User: The target is holo-[acyl-carrier-protein] synthase from Enterobacterales, and the binder is a nanobody. How does the starting design sit?

Target: MSIIGIGTDIIEIDRIRKIFFQFGNKLAQKILSEKEWEKYIISLNKINFIAKKFAAKEAAVKALGTGINNGINFHQIEIYHDSLGKPNFCFLGNALKIFKEKRCKFAHISITDQKSYAYAIVILES

Starting nanobody: EVQLVESGGGVVQPGGSLRLSCAASGFTFSDFVMYWYRQAAGIERELIASIAKSGQTSYVDSVKGRFTISRDNSENTMYLQMNSLRAEDTGLYYCAAARVEMTDDYIRISLEYWGQGTLVTVSS

This is the structural model for those sequences.
Amino acid sequence: MSIIGIGTDIIEIDRIRKIFFQFGNKLAQKILSEKEWEKYIISLNKINFIAKKFAAKEAAVKALGTGINNGINFHQIEIYHDSLGKPNFCFLGNALKIFKEKRCKFAHISITDQKSYAYAIVILES
Amino acid sequence: EVQLVESGGGVVQPGGSLRLSCAASGFTFSDFVMYWYRQAAGIERELIASIAKSGQTSYVDSVKGRFTISRDNSENTMYLQMNSLRAEDTGLYYCAAARVEMTDDYIRISLEYWGQGTLVTVSS
């Protein structure tokens, strides 16, 4: 068993806030899956919700070695929580294809935020 | 050289009004989203209002209905009309400008500029 990739991302929440004031829910639609959208709609802190998902998805694609670019988009990473509230995620579409090509078997994620920042780390293992 | 210069701050009694201005130079003003931020003592700067290139406005709940943001692209100037002022509105008011991009491929702020701030004091 070996580590195939590590990705981290930190985002200033105010940076998300600035974009959100411009685009509103269009920003959320760009970043969130349908399942994530349903939780977002009832969230009391929509900007924080978006910031955490953005950081998590950036970290995931960095671990994969790709970033968000040609052929890889935010909807190909879906963040969910298990019964204990622990964050998890899965790759979909082309991102999943690359995950399998690299012979990854396990993915680990941790997500946190402070007043000003959201942060995520992703580790991929074989 | 890019400059954003705020003016119009001062001392006002509760219930009063002030009009802030932000004069911009050194960039193509009409290409930027403009923002007002407020910073009370001991607190991080908070975004309170924005006006898009299109003129579309957004506000935080604490200022909705009392504050009006506007822009005049021919004068390279943004304004904040503040009515029904409260003690909690006291703070340093900053203007900011950002070029914000959201395409199929990325989401980013490509340029960002800040002013020095103008002080607003609401006291009885």

Reply: With each chain numbered sequentially, the nanobody's CDR3 loop covers target Ile19, Phe23 and Leu27 and bonds to Lys30. CDR1, CDR2 and the framework meet the target helix carrying Lys18, Phe21 and Gln22. Every structure here, and every gain or loss in binding, is a computed estimate rather than a measurement.

User: What happens with tyrosine in place of Val33?

Reply: Val33, in CDR1, rests against target Gln22. Predicted affinity is much lower, and the mutant cannot be placed reliably. The ring may be too large for the space.

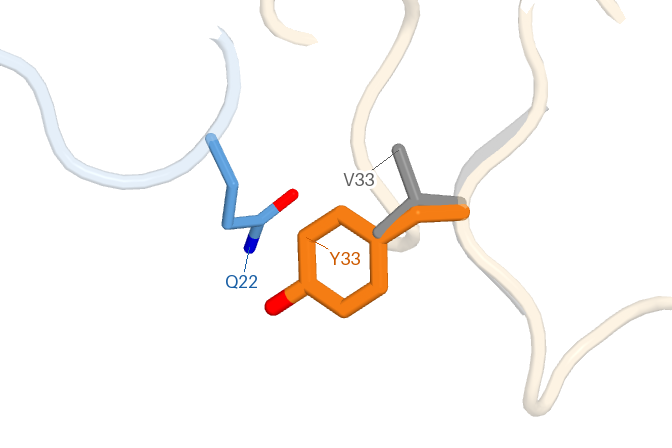
Tyrosine (orange) in place of Val33 (gray), overlaid on the baseline pose beside target Gln22 (blue). Each close-up shows one of several predicted models, with close polar atoms joined by dashes; a bond that most other predictions lack is treated as absent in the text.

User: And isoleucine in place of Val100, with aspartate in place of Ile109?

Reply: In CDR3, Val100 touches target Ile19 and Phe23, while Ile109 touches target Arg15, Lys18 and Ile19. This mutant is predicted to bind far more weakly, with no dependable arrangement. Burying aspartate's charge could be costly despite the basic neighbors, though neither mutation is isolated.

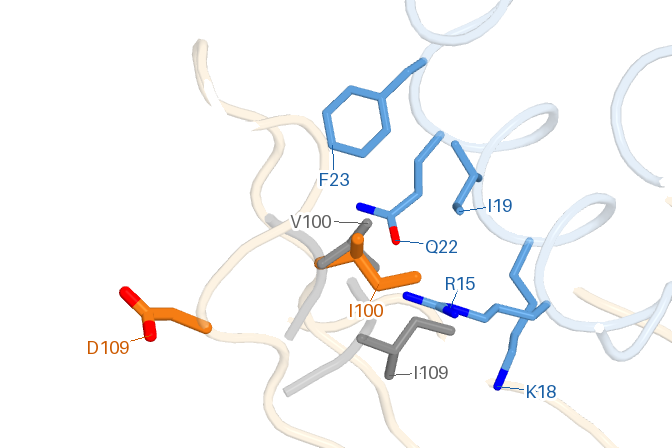
Isoleucine at 100 and aspartate at 109, with target Arg15, Lys18, Ile19 and Phe23.

User: What about isoleucine in place of Ser50, serine in place of Ala52 and histidine in place of Tyr59?

Reply: In CDR2, Ser50 lies against target Phe21, which Tyr59 only grazes, and Ala52 brushes target Gln22. Predicted affinity is far lower, and the binding position is uncertain. Larger side chains at 50 and 52 may crowd the helix.

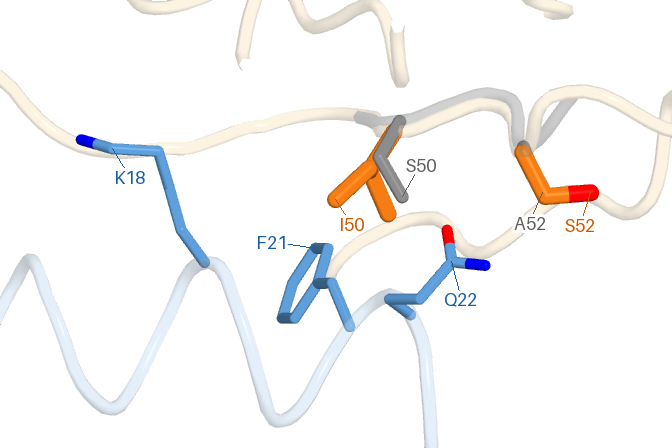
Isoleucine at 50 and serine at 52, overlaid on the baseline pose near target Phe21 and Gln22.

User: How about phenylalanine in place of both Val100 and Met102?

Reply: Val100 meets target Ile19 and Phe23, and Met102 spans target Phe23, Lys26, Leu27 and Lys30. The mutant is predicted to bind more tightly and becomes the baseline. Phe100 adds target Lys18, Phe102 keeps only Phe23, and binder Ile107 now reaches Phe23 too, although binder Ser58 loses a hydrogen bond. Aromatic packing around target Phe23 probably helps, but the credit cannot be divided.

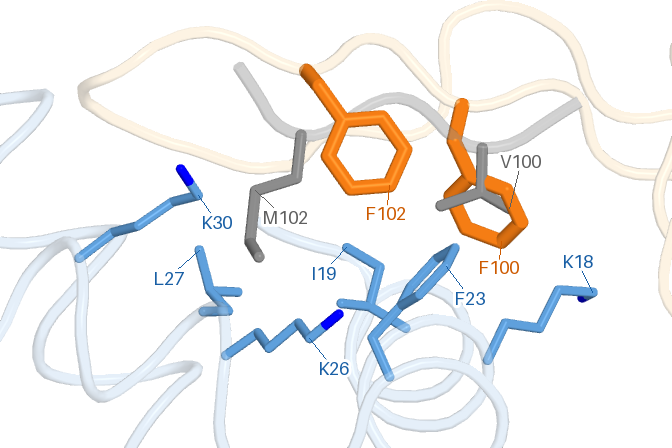
Phenylalanines at 100 and 102, with target Lys18, Ile19, Phe23 and Lys30.

User: What of valine in place of Ile107, glycine in place of Arg108 and aspartate in place of Glu112?

Reply: In CDR3, Ile107 nestles among target Ile19, Phe23, Lys26, Leu27 and Lys30. Arg108 forms a salt bridge with target Glu58, as Glu112 does with target Arg15 and Lys18. Predicted affinity is much lower. Asp112 keeps its bridges, but Val107 loses target Lys26 and Leu27, and Gly108 cannot pair with Glu58. Those losses and a looser loop may all contribute.

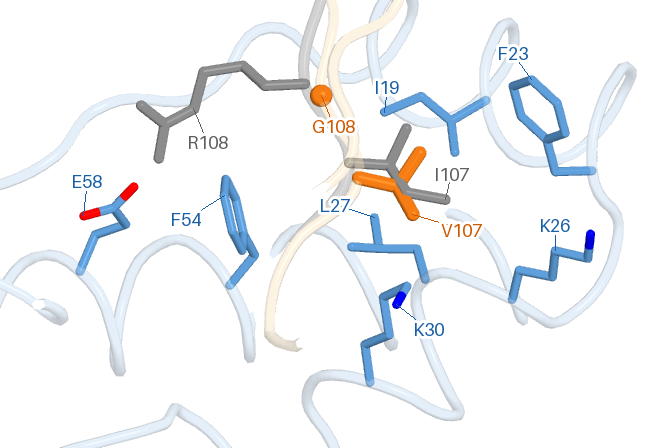
Valine at 107 and glycine at 108, with target Lys26, Leu27 and Glu58.

User: And lysine in place of Ala96, with arginine in place of Ile107?

Reply: Ala96 skims target Lys18, and Ile107 occupies the patch around target Leu27. Far weaker binding is predicted, without a reliable pose. Both new positive charges would sit near target lysines, which plausibly repel them.

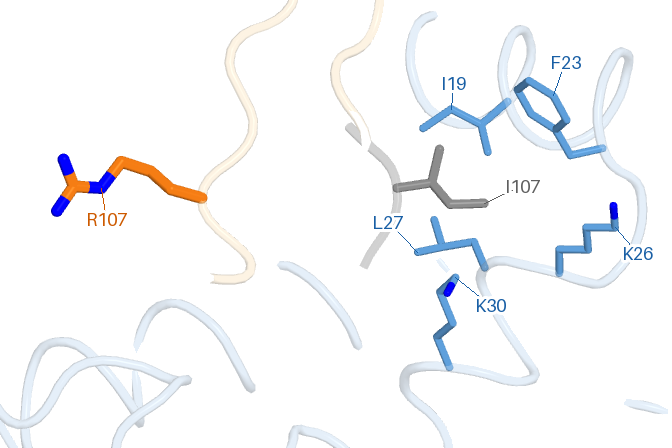
Arginine at 107, overlaid on the baseline pose among target Lys26, Leu27 and Lys30.

User: What about glutamine in place of Thr103, tyrosine in place of Arg108 and proline in place of Ile109?

Reply: Thr103's backbone bonds to target Lys30, Arg108 pairs with target Glu58, and Ile109 leans on target Arg15 and Lys18. Predicted affinity is much lower, and no clear complex emerges. Tyrosine cannot form the salt bridge, and proline may distort CDR3.

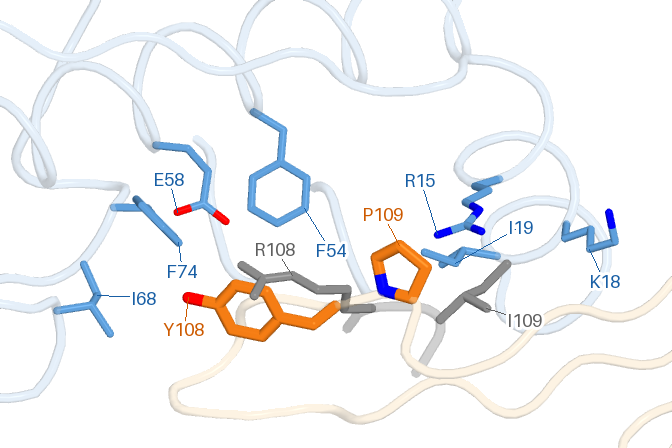
Tyrosine at 108 and proline at 109, overlaid on the baseline pose near target Arg15, Lys18 and Glu58.

User: What does threonine in place of Ile107 do?

Reply: Ile107 contacts target Ile19, Phe23, Lys26, Leu27 and Lys30. The mutant is predicted to bind much more weakly. Thr107 only grazes target Leu27 and Lys30, suggesting that a shorter, polar side chain fills this greasy site poorly.

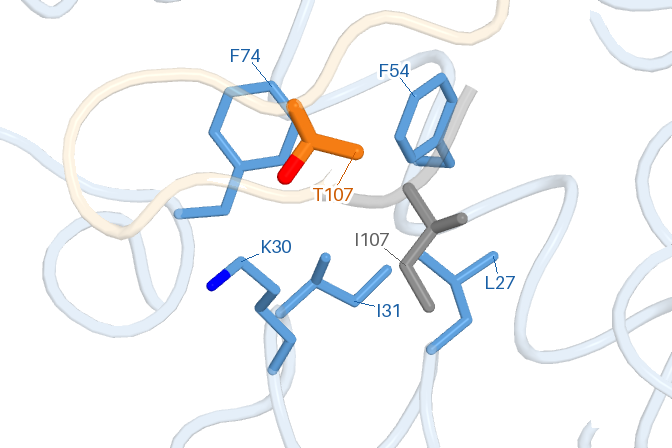
Threonine at 107 near target Leu27 and Lys30, with the baseline overlaid on the mutant's pose.

User: And tyrosine in place of Ser58, with aspartate in place of Ile107?

Reply: Ser58, in CDR2, touches target Phe21, while Ile107 covers the target's Leu27 patch. Predicted affinity is far lower, with the placement unresolved. A charge in that nonpolar patch is a likely cause, though tyrosine may contribute.

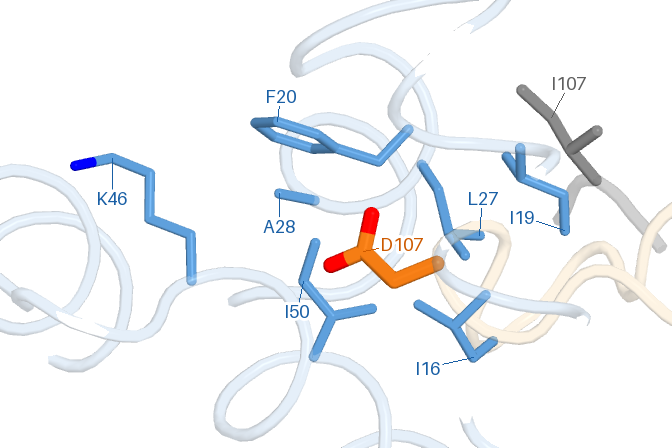
Aspartate at 107, overlaid on the baseline pose near target Ile19 and Leu27.

User: How about alanine in place of Tyr35, arginine in place of Ala98 and serine in place of Arg108?

Reply: Tyr35 presses against target Lys18 and bonds to its backbone, Ala98 brushes that lysine, and Arg108 bridges to target Glu58. Binding is predicted to be much weaker, with no trustworthy pose. The mutant probably loses two anchors while putting like charges together.

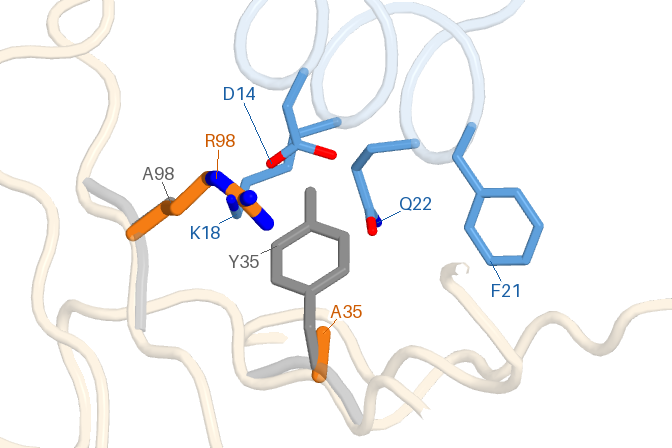
Alanine at 35 and arginine at 98, overlaid on the baseline pose around target Lys18.

User: What of tyrosine in place of Ala96, phenylalanine in place of Arg108 and alanine in place of Ile109?

Reply: Ala96 just reaches target Lys18, Arg108 pairs with target Glu58, and Ile109 meets target Arg15 and Lys18. Predicted affinity is lower. Tyr96 now rests on that lysine, but Phe108 and Ala109 hold no lasting contact, which apparently outweighs the gain.

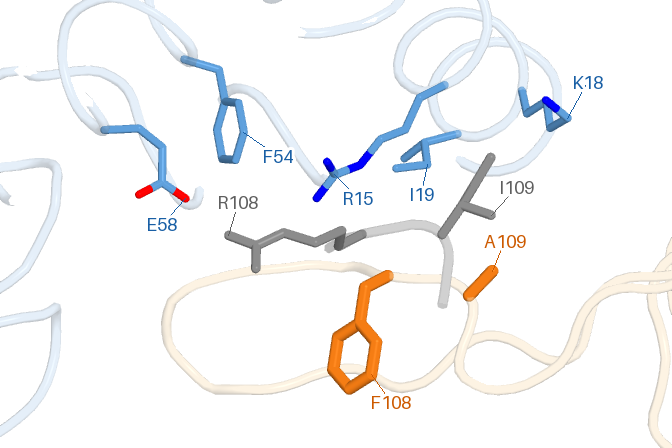
Phenylalanine at 108 and alanine at 109, with target Arg15, Lys18 and Glu58.

User: And valine in place of Ile107 by itself?

Reply: Ile107 reaches across target Ile19, Phe23, Lys26, Leu27 and Lys30. This mutant is predicted to bind more weakly. Valine, one carbon smaller, loses target Lys26 and Leu27, so reach seems to matter. The earlier triple mutant with valine fares worse still, implicating its mutations at 108 or 112.

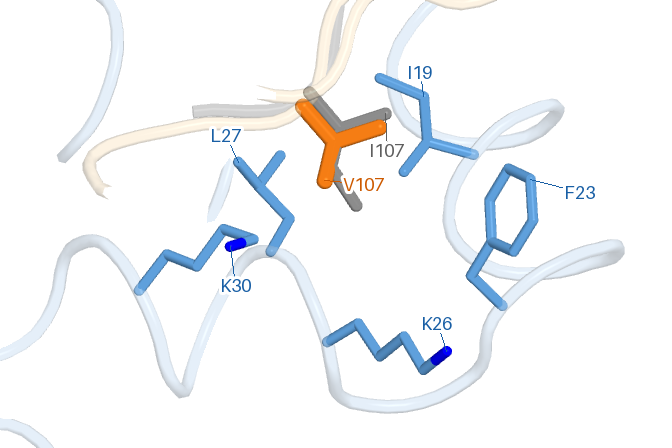
Valine at 107, with target Ile19, Phe23, Lys26, Leu27 and Lys30.

User: What about methionine in place of Ser58, with tryptophan in place of Ile107?

Reply: Ser58 sits against target Phe21, and Ile107 in the target's Leu27 patch. Predicted affinity is lower. Met58 keeps its contact, but Trp107 holds only target Phe23, and binder Thr103 loses its bond to target Lys30. The bulky ring may displace the loop.

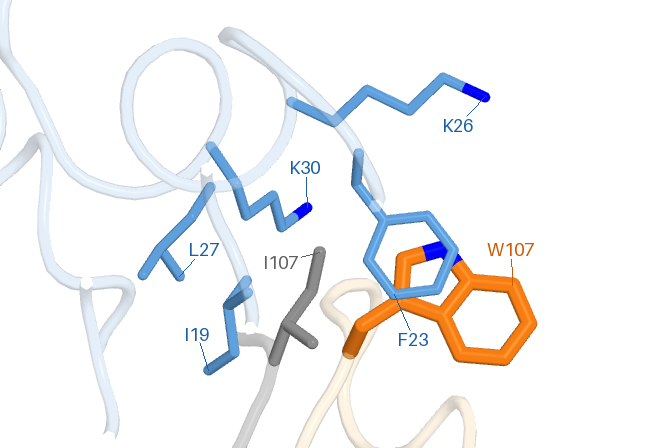
Tryptophan at 107, with target Phe23, Leu27 and Lys30.

User: And lysine in place of Tyr59, with arginine in place of Tyr106?

Reply: Tyr59 grazes target Phe21, while Tyr106, in CDR3, lies against target Phe54 and Phe74. The mutant is predicted to bind far more weakly. Neither new residue keeps a stable contact, and the lost aromatic packing at 106 seems the likelier cause.

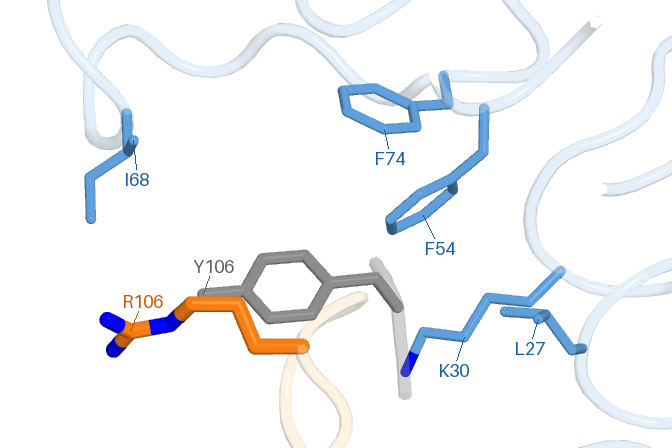
Arginine at 106, with target Phe54, Ile68 and Phe74.

User: What happens with glycine in place of Asp105?

Reply: Asp105, in CDR3, touches Ile68 in a target loop. Predicted affinity is much lower, and the complex is poorly defined. Glycine removes the side chain and may leave CDR3 too flexible.

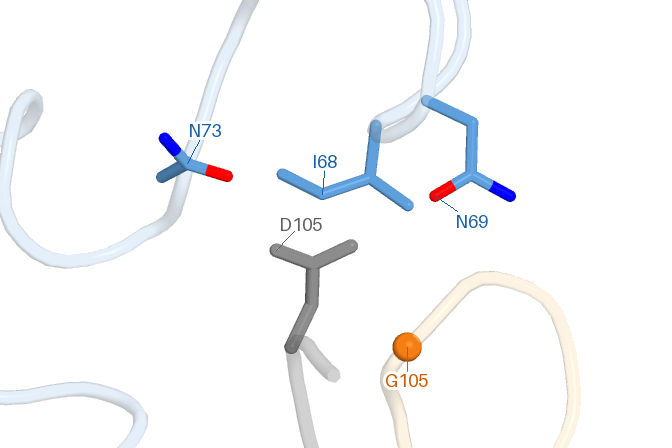
Glycine at 105, overlaid on the baseline pose near target Ile68, Asn69 and Asn73.

User: And glycine in place of Ala52?

Reply: Ala52 lightly touches target Gln22. Predicted affinity is higher, making this the baseline. Gly52 is just as marginal a contact, but binder Ser58 regains its hydrogen bond to the backbone of target Phe21, while binder Ile107 loses target Phe23. Removing the methyl may let CDR2 settle, though the contacts explain little.

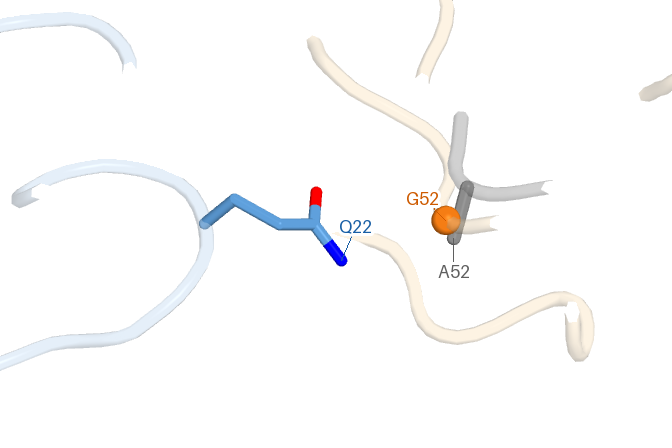
Glycine at 52, beside target Gln22.

User: What about asparagine in place of Ser58, tryptophan in place of Phe102 and tyrosine in place of Asp105?

Reply: The old residues contact target Phe21, Phe23 and Ile68, respectively. The mutant is predicted to bind more tightly and is carried forward as the baseline. Asn58 trades the backbone bond for one to target Gln22, Trp102 adds target Lys26 and Lys30, and Tyr105 adds target Asn69 and Asn73. Broader coverage probably helps, though no single mutation can be credited.

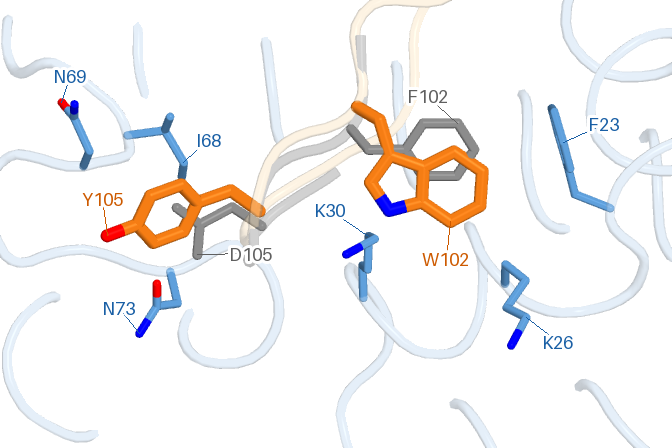
Tryptophan at 102 and tyrosine at 105, with target Phe23, Lys26, Lys30, Ile68, Asn69 and Asn73.

User: And tryptophan in place of Phe100?

Reply: Phe100 rests on target Ile19 and Phe23. Predicted affinity is far lower. Trp100 touches the same residues, so the contacts do not explain the drop; the larger ring may fit awkwardly.

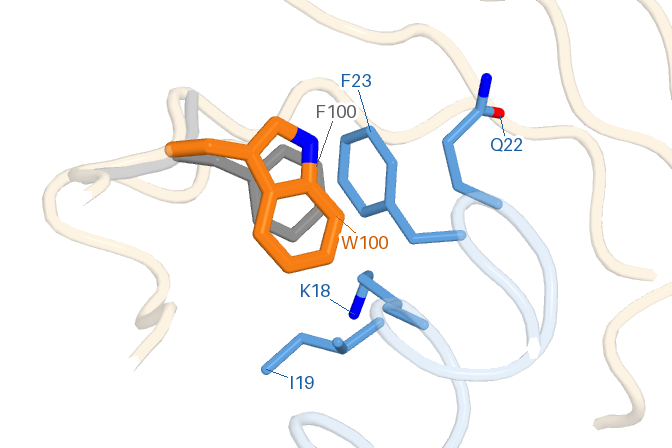
Tryptophan at 100, with target Ile19 and Phe23.

User: Which design is best overall?

Reply: It combines Gly52, Asn58, Phe100, Trp102 and Tyr105. It is predicted to bind far more tightly than the start, with a confidently modelled interface.

Final nanobody: EVQLVESGGGVVQPGGSLRLSCAASGFTFSDFVMYWYRQAAGIERELIASIGKSGQTNYVDSVKGRFTISRDNSENTMYLQMNSLRAEDTGLYYCAAARFEWTDYYIRISLEYWGQGTLVTVSS

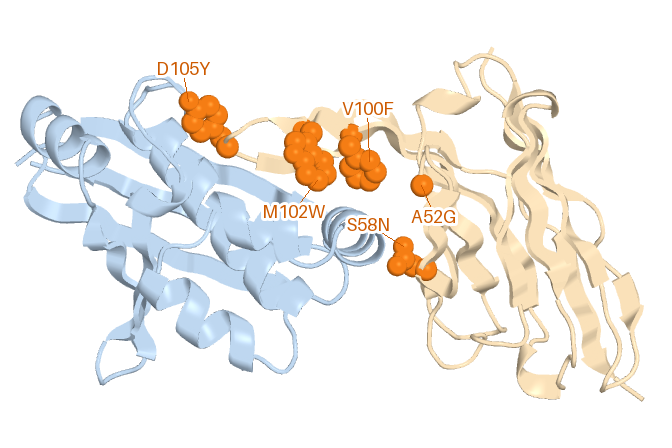
The final complex, with the target pale blue, the binder pale orange and the mutated side chains as orange spheres.

User: What does this target want from a binder?

Reply: The predictions favor a CDR3 that fits closely over target Ile19, Phe23 and Leu27, with phenylalanine at 100, a large aromatic at 102 and isoleucine at 107. They also favor tyrosines at 105 and 106, covering the target surface around Phe54, Ile68 and Phe74, and a nonpolar Ile109 along target Arg15 and Lys18.

Polar anchors surround this packing. Binder Arg108 pairs with target Glu58, binder Glu112 with target Arg15 and Lys18, and the backbone of binder Thr103 with target Lys30. Binder Tyr35 and Tyr37 both hydrogen-bond to target Lys18. Facing target Phe21 and Gln22, compact residues are favored at 33, 50 and 52.

The predictions argue against shortening position 107, and against tyrosine at 33, tryptophan at 100 or glycine at 105. Less directly, because the evidence comes from combined mutations, they discourage charge at 106, 107 or 109, extra bulk at 107, and giving up the arginine at 108.